The starting design was an antibody Fv set against mouse StAR-related lipid transfer protein 4 (Stard4), across a strand, a helix and nearby loops.

Target: ASISTKLQNTLIQYHSIKEDEWRVAKKVKDVTVWRKPSEEFNGYLYKAQGVMDDVVNNVIDHIRPGPWRLDWDRLMTSLDVLEHFEENCCVMRYTTAGQLLNIISPREFVDFSYTVGYEEGLLSCGVSVEWSETRPEFVRGYNHPCGWFCVPLKDSPSQSLLTGYIQTDLRGMIPQSAVDTAMASTLANFYSDLRKGLR

Starting design: VH: QVQLQESGPGLVKPSQTLSLTCTVSGYSISSGYYWGWIRQHPGKGLEWIGSIYHSGETYYNPSLKSLVTISADTSKNQFSLKLSSVTAADTAVYYCAREVDYYDSEGYMDVWGQGTTVTVSS VL: DIQMTQSPSSVSASVGDRVTITCKASQGINSYLAWYQQKPGKAPEPLIYAASYLQSGVPSRFSGSGSGTDFTLTISSLQPEDFATYYCQQSYETPYTFGQGTKLEIK

Computed backbone of the complex, before any changes:
Amino acid sequence: ASISTKLQNTLIQYHSIKEDEWRVAKKVKDVTVWRKPSEEFNGYLYKAQGVMDDVVNNVIDHIRPGPWRLDWDRLMTSLDVLEHFEENCCVMRYTTAGQLLNIISPREFVDFSYTVGYEEGLLSCGVSVEWSETRPEFVRGYNHPCGWFCVPLKDSPSQSLLTGYIQTDLRGMIPQSAVDTAMASTLANFYSDLRKGLR
Amino acid sequence: QVQLQESGPGLVKPSQTLSLTCTVSGYSISSGYYWGWIRQHPGKGLEWIGSIYHSGETYYNPSLKSLVTISADTSKNQFSLKLSSVTAADTAVYYCAREVDYYDSEGYMDVWGQGTTVTVSS
Amino acid sequence: DIQMTQSPSSVSASVGDRVTITCKASQGINSYLAWYQQKPGKAPEPLIYAASYLQSGVPSRFSGSGSGTDFTLTISSLQPEDFATYYCQQSYETPYTFGQGTKLEIK
């Protein structure tokens, strides 16, 4: 309860950051990705935004832990729900594929996930938690407070505006330029992959 | 090895529709990537026309958007370009290419066809 | 649209020379830049992606560097097969755009 409230408030705070604090990182296929220095770690807080051709509930149901995530998200290679608290919150463990000729080797994350109402839409947010079991084929990464806001478009209620905030510490010994390239591209591809999955 | 091969008529009259097909071998187009068309004008640089994902999602160069259609036929492992209302300015070598859609190298063309010359002339 | 400007337009060099080709973007593109090699009558072939990562099978004498607006392709010791036209391409935003090319000729 305290963790979920703090997480939610942090994401709402990110959603209020003024536009002039952001710098564009990538702008492809009807998606814009921005970044600014993170206050959580030595890295960047990324923001992404784009329109989805579906209603809020279906968009968020494809993002939150659930049966459809592995069908469309090509970066995510596995997902396990480790603890289930309520319909809207859990602890999950997921893994990601290697990137940049495996300069970024496969990662695993153990995250608390929480979904809640936000205005006329939903916020699905998360943060990594401590989990002692590790596996040698993965580097354990850490997601600082992150999440997805999804609200209906005012003039087109069959469409949604999807805005994400991501700040991931990939850990390990990775050149910073490789991290920066991979993170912005990952967010842009998230949108195109999700659009394919909603069809 | 993945190979791409363009086919179609080399001569097209002004105002007609240019129609090209790219046949892909060594990789199923339904397995991923975007599939793109690029053209090279005589004595000029390269111009990206557009790209398609096998499910039908397309992205076009805005300068050509109203004139261009890209489509895919996964059963034949092919994708195609149609460019309507052509003029002499559309004379070029046309290439099909595989566009990397991985999160670390998006927009990079890692395999190209051999190219096919299309001349627009009366 | 982001304009990509290469220089020089052509360069003459001898086998064994070190050659540097530059590419300048009309705005910042971070590291979203690729390099291609095109021999006469042939399609472009990929060399480098993400400004500095060599495509599989590309000889190590090729290297790329830069970020933001200014990028370079370097060939450390020219071989006879390196005489070609080289193109840069940005993938920072759609539409993807290419430089006008740099022709590398034998001296």

Numbering runs sequentially along each chain, not by an antibody scheme. Light-chain CDR3 lay along target V24 to K29, pairing backbone to backbone with K27, while heavy-chain E99 and E106 formed salt bridges with target K29. Heavy-chain CDR3 also reached target R74, L75, Q99 and L100. All structures and binding changes here were predicted by computation, not observed in experiments.

The first variant combined heavy-chain E57->S and E106->F with light-chain E93->S. Heavy-chain E57 only grazed the target, E106 rested on target K26 besides pairing with K29, and light-chain E93 touched target K27. What these mutations produced was essentially unaltered predicted binding. The new phenylalanine contacted target K26, V28, K29, A188 and N189, perhaps making up for the lost salt bridge. The starting design remained the parent.

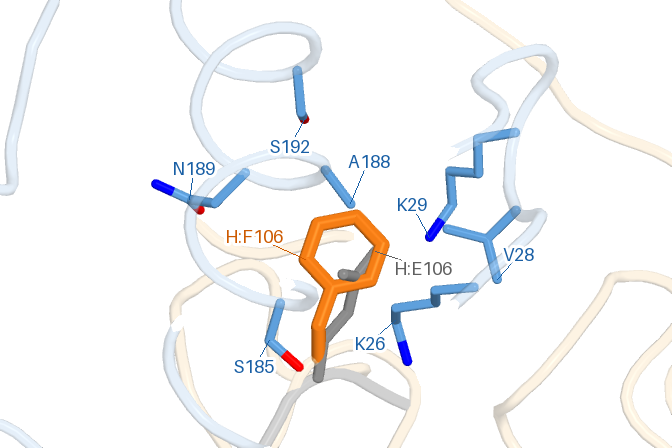
Heavy-chain E106->F near target K26, V28 and K29, with the old side chain gray, the new one orange and target residues blue. Only one of the repeated predictions is pictured each time, with dashes for its possible hydrogen bonds; a bond that most other predictions lack is treated as absent in the text.

Next came heavy-chain E57->D with light-chain S31->H, whose old side chains skimmed the target around R195 and T181 respectively. The computed verdict was neutral, and the parent stayed. The histidine met target S177. The aspartate paired with target R195 but also approached target D53, so attraction and repulsion may have cancelled.

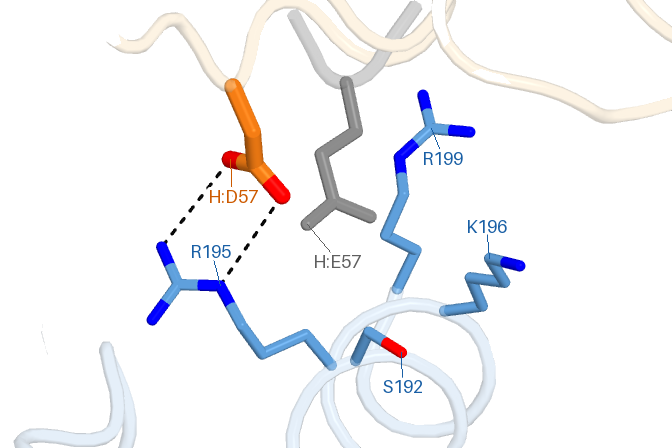
Heavy-chain E57->D beside target R195, K196 and R199.

Heavy-chain E57->S and light-chain E93->S returned alongside heavy-chain Y103->F. That tyrosine had nestled against target L75, Q99 and T186 and hydrogen-bonded to the G98 backbone. Modelled with the target, this variant was seemingly a stronger binder, and it became the parent. The phenylalanine kept target L75 and Q99 and reached N189, without the hydrogen bond. Light-chain S93 still touched target K27, and heavy-chain S57 stayed peripheral. No single mutation clearly explained the gain.

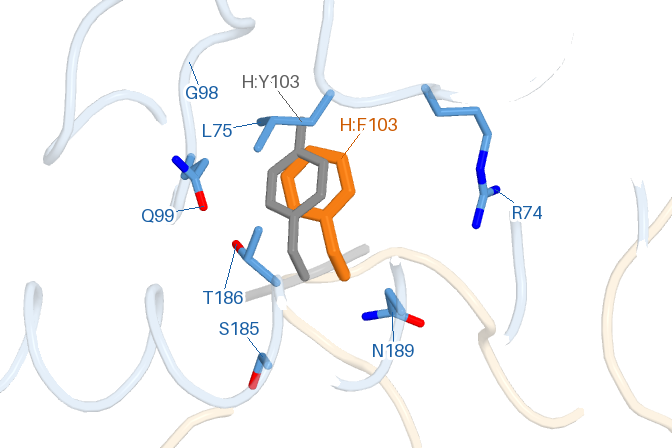
Heavy-chain Y103->F among target L75, G98, Q99 and N189.

Heavy-chain F103->Y was then paired with heavy-chain S105->A, changing the ring on target L75, Q99 and N189 and a serine with no lasting contact. Predicted affinity was about maintained, and neither mutation was kept. The tyrosine still lay on target L75 and Q99 while the alanine stayed clear, suggesting that either ring could serve here.

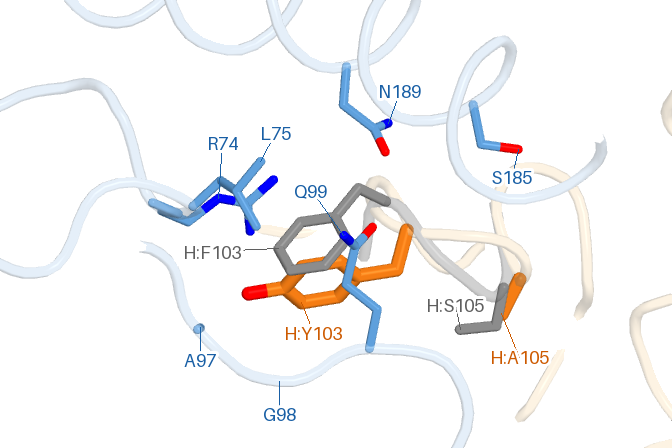
Heavy-chain F103->Y and S105->A with target L75, Q99 and N189.

Another variant joined heavy-chain F103->Y to light-chain N30->Y and A50->K. Light-chain N30 had hydrogen-bonded to the target A25 backbone, and light-chain A50 had brushed target L100 and T181. For predicted binding, the combination was severely detrimental. The complex could not be placed reliably, leaving no contacts to interpret. A long, charged lysine might have fitted badly beside target L100, but that was only a guess.

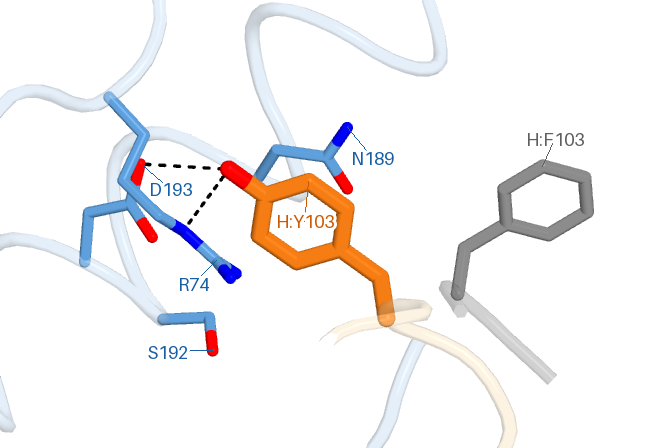
Heavy-chain F103->Y near target R74, N189 and D193, with the old binder overlaid on the new pose.

Heavy-chain Y34->F and F103->Y went in with light-chain S91->A. Heavy-chain Y34 had leaned on target K29, and light-chain S91 had bonded through its backbone to target K26. The result was much the same modelled binding, so the parent stood. Both contacts survived, plausibly because neither depended on the hydroxyl that was removed.

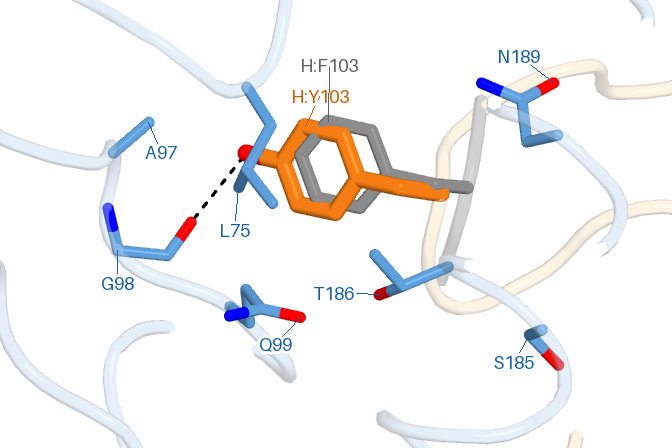
Heavy-chain F103->Y beside target L75, Q99 and T186.

Heavy-chain F103->Y was next combined with heavy-chain D104->Y. The aspartate had touched target L100 and hydrogen-bonded to its backbone. The predicted verdict was a probable loss. Heavy-chain Y104 still lay against target L100 but lacked the hydrogen bond, hinting that a short acceptor suited this loop better than a large ring.

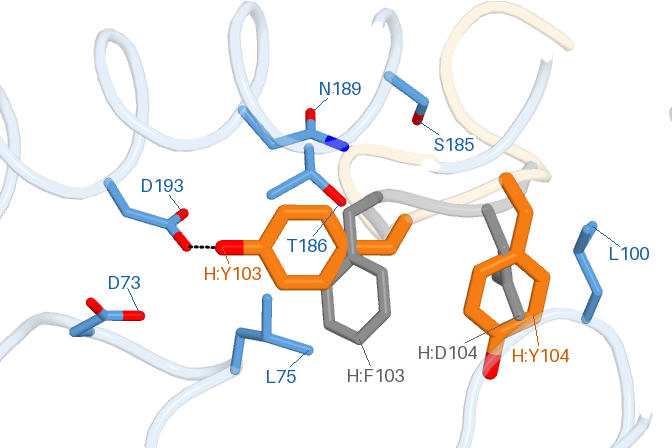
Heavy-chain F103->Y and D104->Y with target L75, L100 and N189.

The following variant carried heavy-chain F103->Y and S105->L, again replacing the serine that had no steady partner. In the modelled complex, it was probably a weaker binder. The leucine reached target L100, but heavy-chain D101 lost its backbone hydrogen bond to target R74 and its salt bridge to K196. The new packing may have pulled the loop away from those partners.

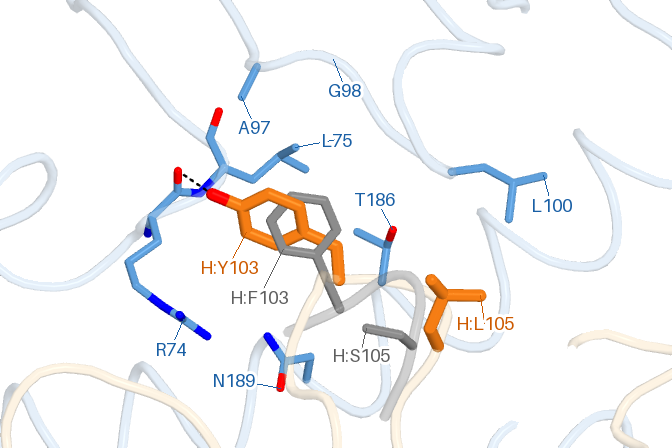
Heavy-chain F103->Y and S105->L near target R74, L75 and L100.

Then came heavy-chain Y102->E with heavy-chain F103->Y. The outgoing tyrosine had made only glancing contact with target R74 and N189. Predicted affinity improved greatly, and this became the parent. The glutamate formed a salt bridge with target R74 and a backbone hydrogen bond to N189, while heavy-chain Y103 settled on target R74, L75 and A97 and bonded to the G98 backbone. Since F103->Y had brought no gain in other combinations, the new charge pair was the likelier cause, though it was never tested alone.

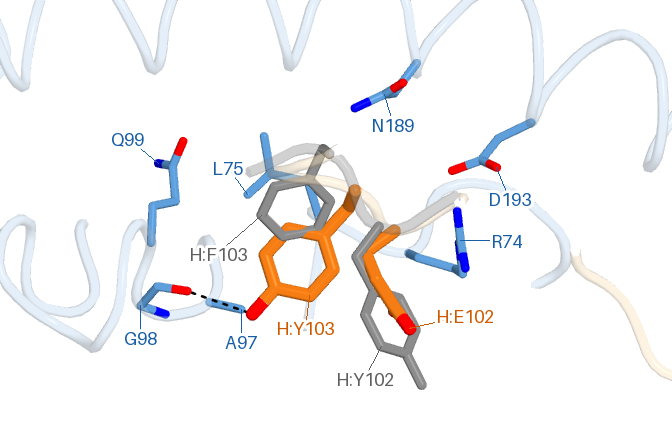
Heavy-chain Y102->E and F103->Y among target R74, L75, G98 and N189.

From that parent, heavy-chain E102->Y and D104->L replaced the glutamate paired with target R74 and the aspartate holding target Q99 and the L100 backbone. The pair was predicted to be strongly detrimental to binding. The tyrosine still contacted target R74, and the leucine met L100 and T181. Added hydrophobic contact apparently could not replace the salt bridge and hydrogen bonds given up.

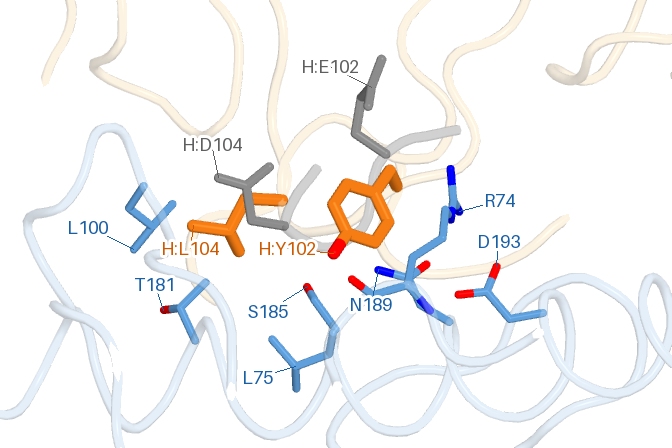
Heavy-chain E102->Y and D104->L near target R74, L100 and T181, with the old binder superimposed on the new pose.

Heavy-chain G32->D and E102->Y were tried with light-chain Y96->F. The glycine had no stable contact, the glutamate paired with target R74, and light-chain Y96 hydrogen-bonded to target K29. What they produced was far weaker computed binding. The aspartate made its own salt bridge to target R74, but both new rings hardly engaged, and heavy-chain Y103 lost its bonds to target G98 and N189. An acid supplied from another loop seemed insufficient to cover those losses.

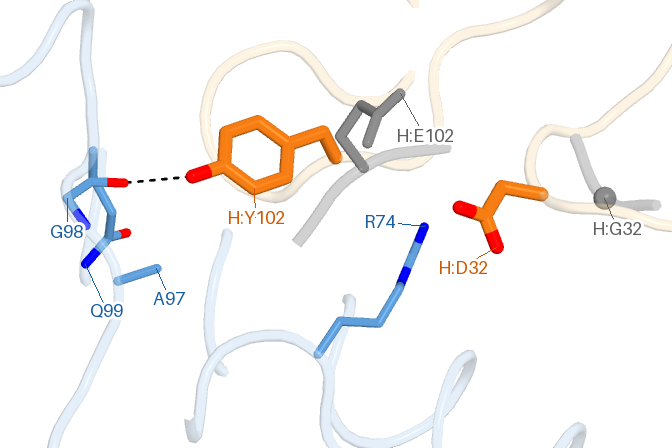
Heavy-chain G32->D and E102->Y with target R74, A97 and G98.

Heavy-chain E102->Y and D104->W again changed the acids facing target R74 and the Q99 to L100 stretch. The modelled verdict was a large loss. The tyrosine rested on target R74 and the tryptophan on L100 and T181, while heavy-chain Y103 let go of target A97 and G98. As with leucine, bulk looked a poor substitute for polar contacts, although the two mutations' costs could not be separated.

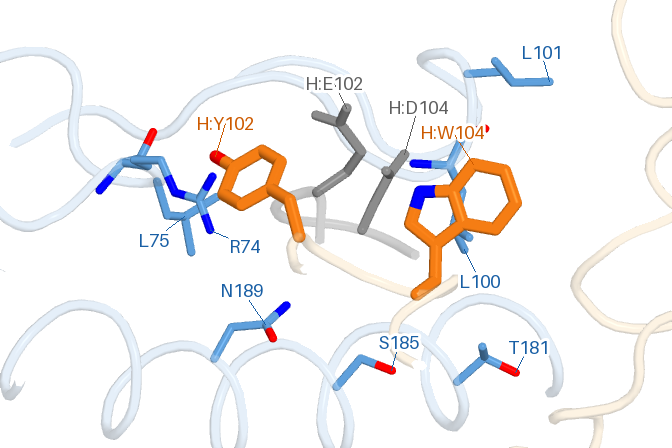
Heavy-chain E102->Y and D104->W beside target R74, L100 and T181, with the old binder laid over the new pose.

Heavy-chain S57->N was paired with light-chain N30->Y. The serine had no steady contact, and light-chain N30 bonded to the target A25 backbone. As modelled, this variant was a weaker binder. The tyrosine lay on target D180 and T181, and heavy-chain N57 skimmed target R195 and K196. The pose shifted, separating heavy-chain E102 from target R74 and heavy-chain Y103 from target L75, which may have outweighed the added packing.

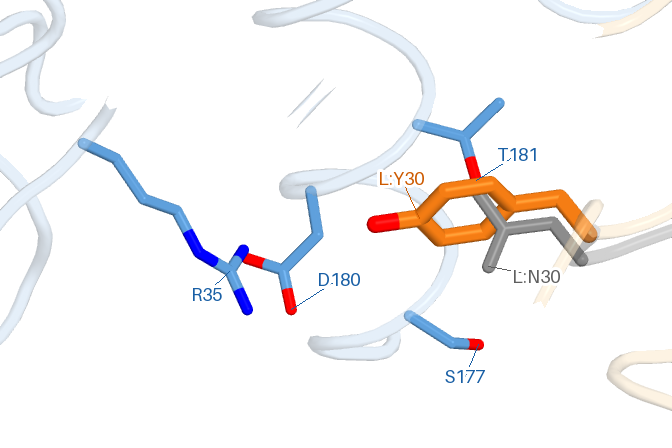
Light-chain N30->Y near target D180 and T181, with the old binder overlaid on the new pose.

Heavy-chain E102->Y then accompanied light-chain S31->Y and Y53->L. The old residues had, respectively, paired with target R74, brushed T181, and covered L100 and L101. Predicted affinity worsened sharply. Light-chain Y31 reached target S177 and T181, but the leucine found no lasting partner and heavy-chain Y102 scarcely met target R74. Every variant that removed this glutamate had fared far worse, making its loss the common suspect.

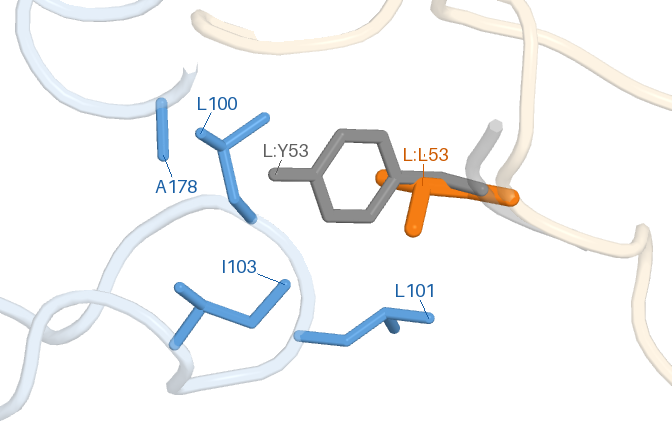
Light-chain Y53->L beside target L100, L101 and I103.

Another variant combined heavy-chain S57->N with light-chain K24->R and Y92->W. Only the tyrosine had been steadily engaged, lying along target V24 to K26 and pairing with the K27 backbone. For predicted binding, the set was beneficial, and it became the parent. The tryptophan bonded to the target A25 backbone and spanned K26, T181 and A184. Bridging strand and helix with a larger ring was the likeliest reason, and the gain came even though the pose shifted and heavy-chain E102 lost its salt bridge.

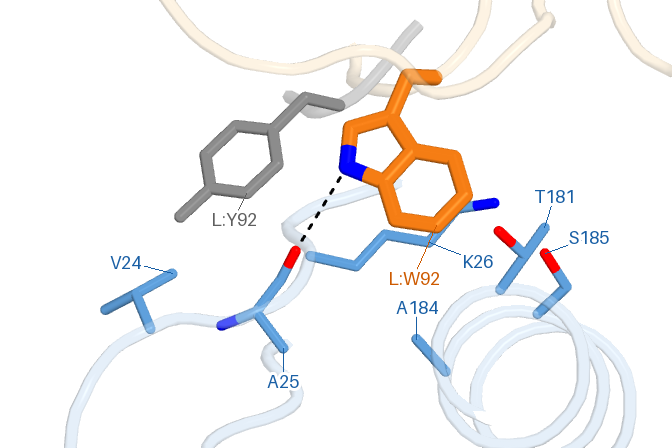
Light-chain Y92->W among target A25, K26, T181 and A184.

Heavy-chain S105->V went in with light-chain G28->D, N30->Y, Y53->T and S93->Y. The first two positions had no steady contacts, and the other three met target T181, L101 and the K27 backbone, respectively. Together they produced slightly tighter predicted binding and were kept. Light-chain Y30 lay on target D180 and T181, light-chain Y93 lay on target K26 and K27, and the other new residues stayed clear. N30->Y had appeared in losing variants, so the shifted parent may have accommodated it better, but no mutation could be singled out.

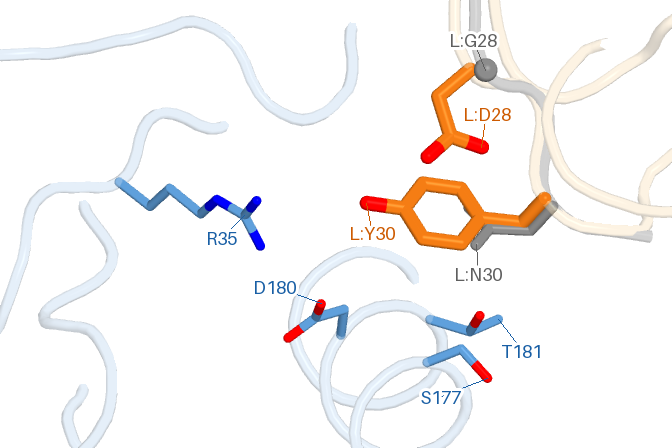
Light-chain N30->Y and G28->D with target R35, D180 and T181.

That variant was the overall best, predicted to bind far better than the start, with a confidently modelled interface. It carried heavy-chain E57->N, Y102->E and S105->V, plus light-chain K24->R, G28->D, N30->Y, Y53->T, Y92->W and E93->Y.

Final design: VH: QVQLQESGPGLVKPSQTLSLTCTVSGYSISSGYYWGWIRQHPGKGLEWIGSIYHSGNTYYNPSLKSLVTISADTSKNQFSLKLSSVTAADTAVYYCAREVDEYDVEGYMDVWGQGTTVTVSS VL: DIQMTQSPSSVSASVGDRVTITCRASQDIYSYLAWYQQKPGKAPEPLIYAASTLQSGVPSRFSGSGSGTDFTLTISSLQPEDFATYYCQQSWYTPYTFGQGTKLEIK

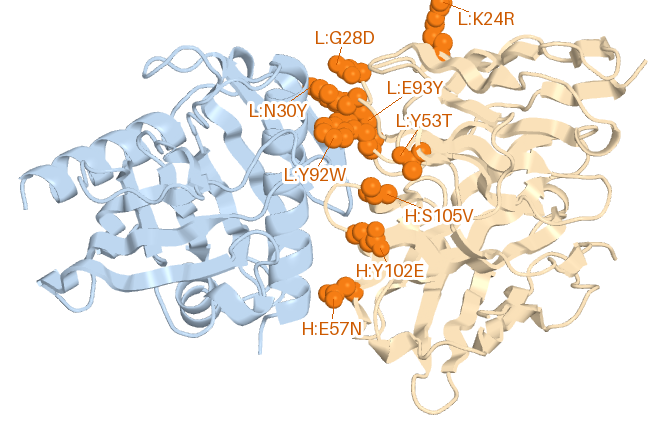
The whole final complex, with the target pale blue, the binder pale orange and side chains that differ from the start as orange spheres.

Overall, the predictions favored acids facing this target's basic residues: heavy-chain E99 at target K29, heavy-chain D101 at target R74 and K196, and heavy-chain E106 at target K26. They also favored glutamate over tyrosine at heavy-chain 102, although its salt bridge was absent from the final pose. Heavy-chain 103 suited an aromatic ring against target L75, and heavy-chain 104 an aspartate bonding to the target L100 backbone.

On the light chain, they favored W92 bridging strand and helix, flanked by Y30 and Y93, while T94 kept its backbone pairing with target K27 and light-chain Y96 its hydrogen bond to target K29. The things to avoid, all inferred from combined mutations, were swapping the acids at heavy-chain 102 and 104 for bulky hydrophobic residues, adding packing at the expense of heavy-chain D101's contacts, and possibly placing lysine at light-chain 50.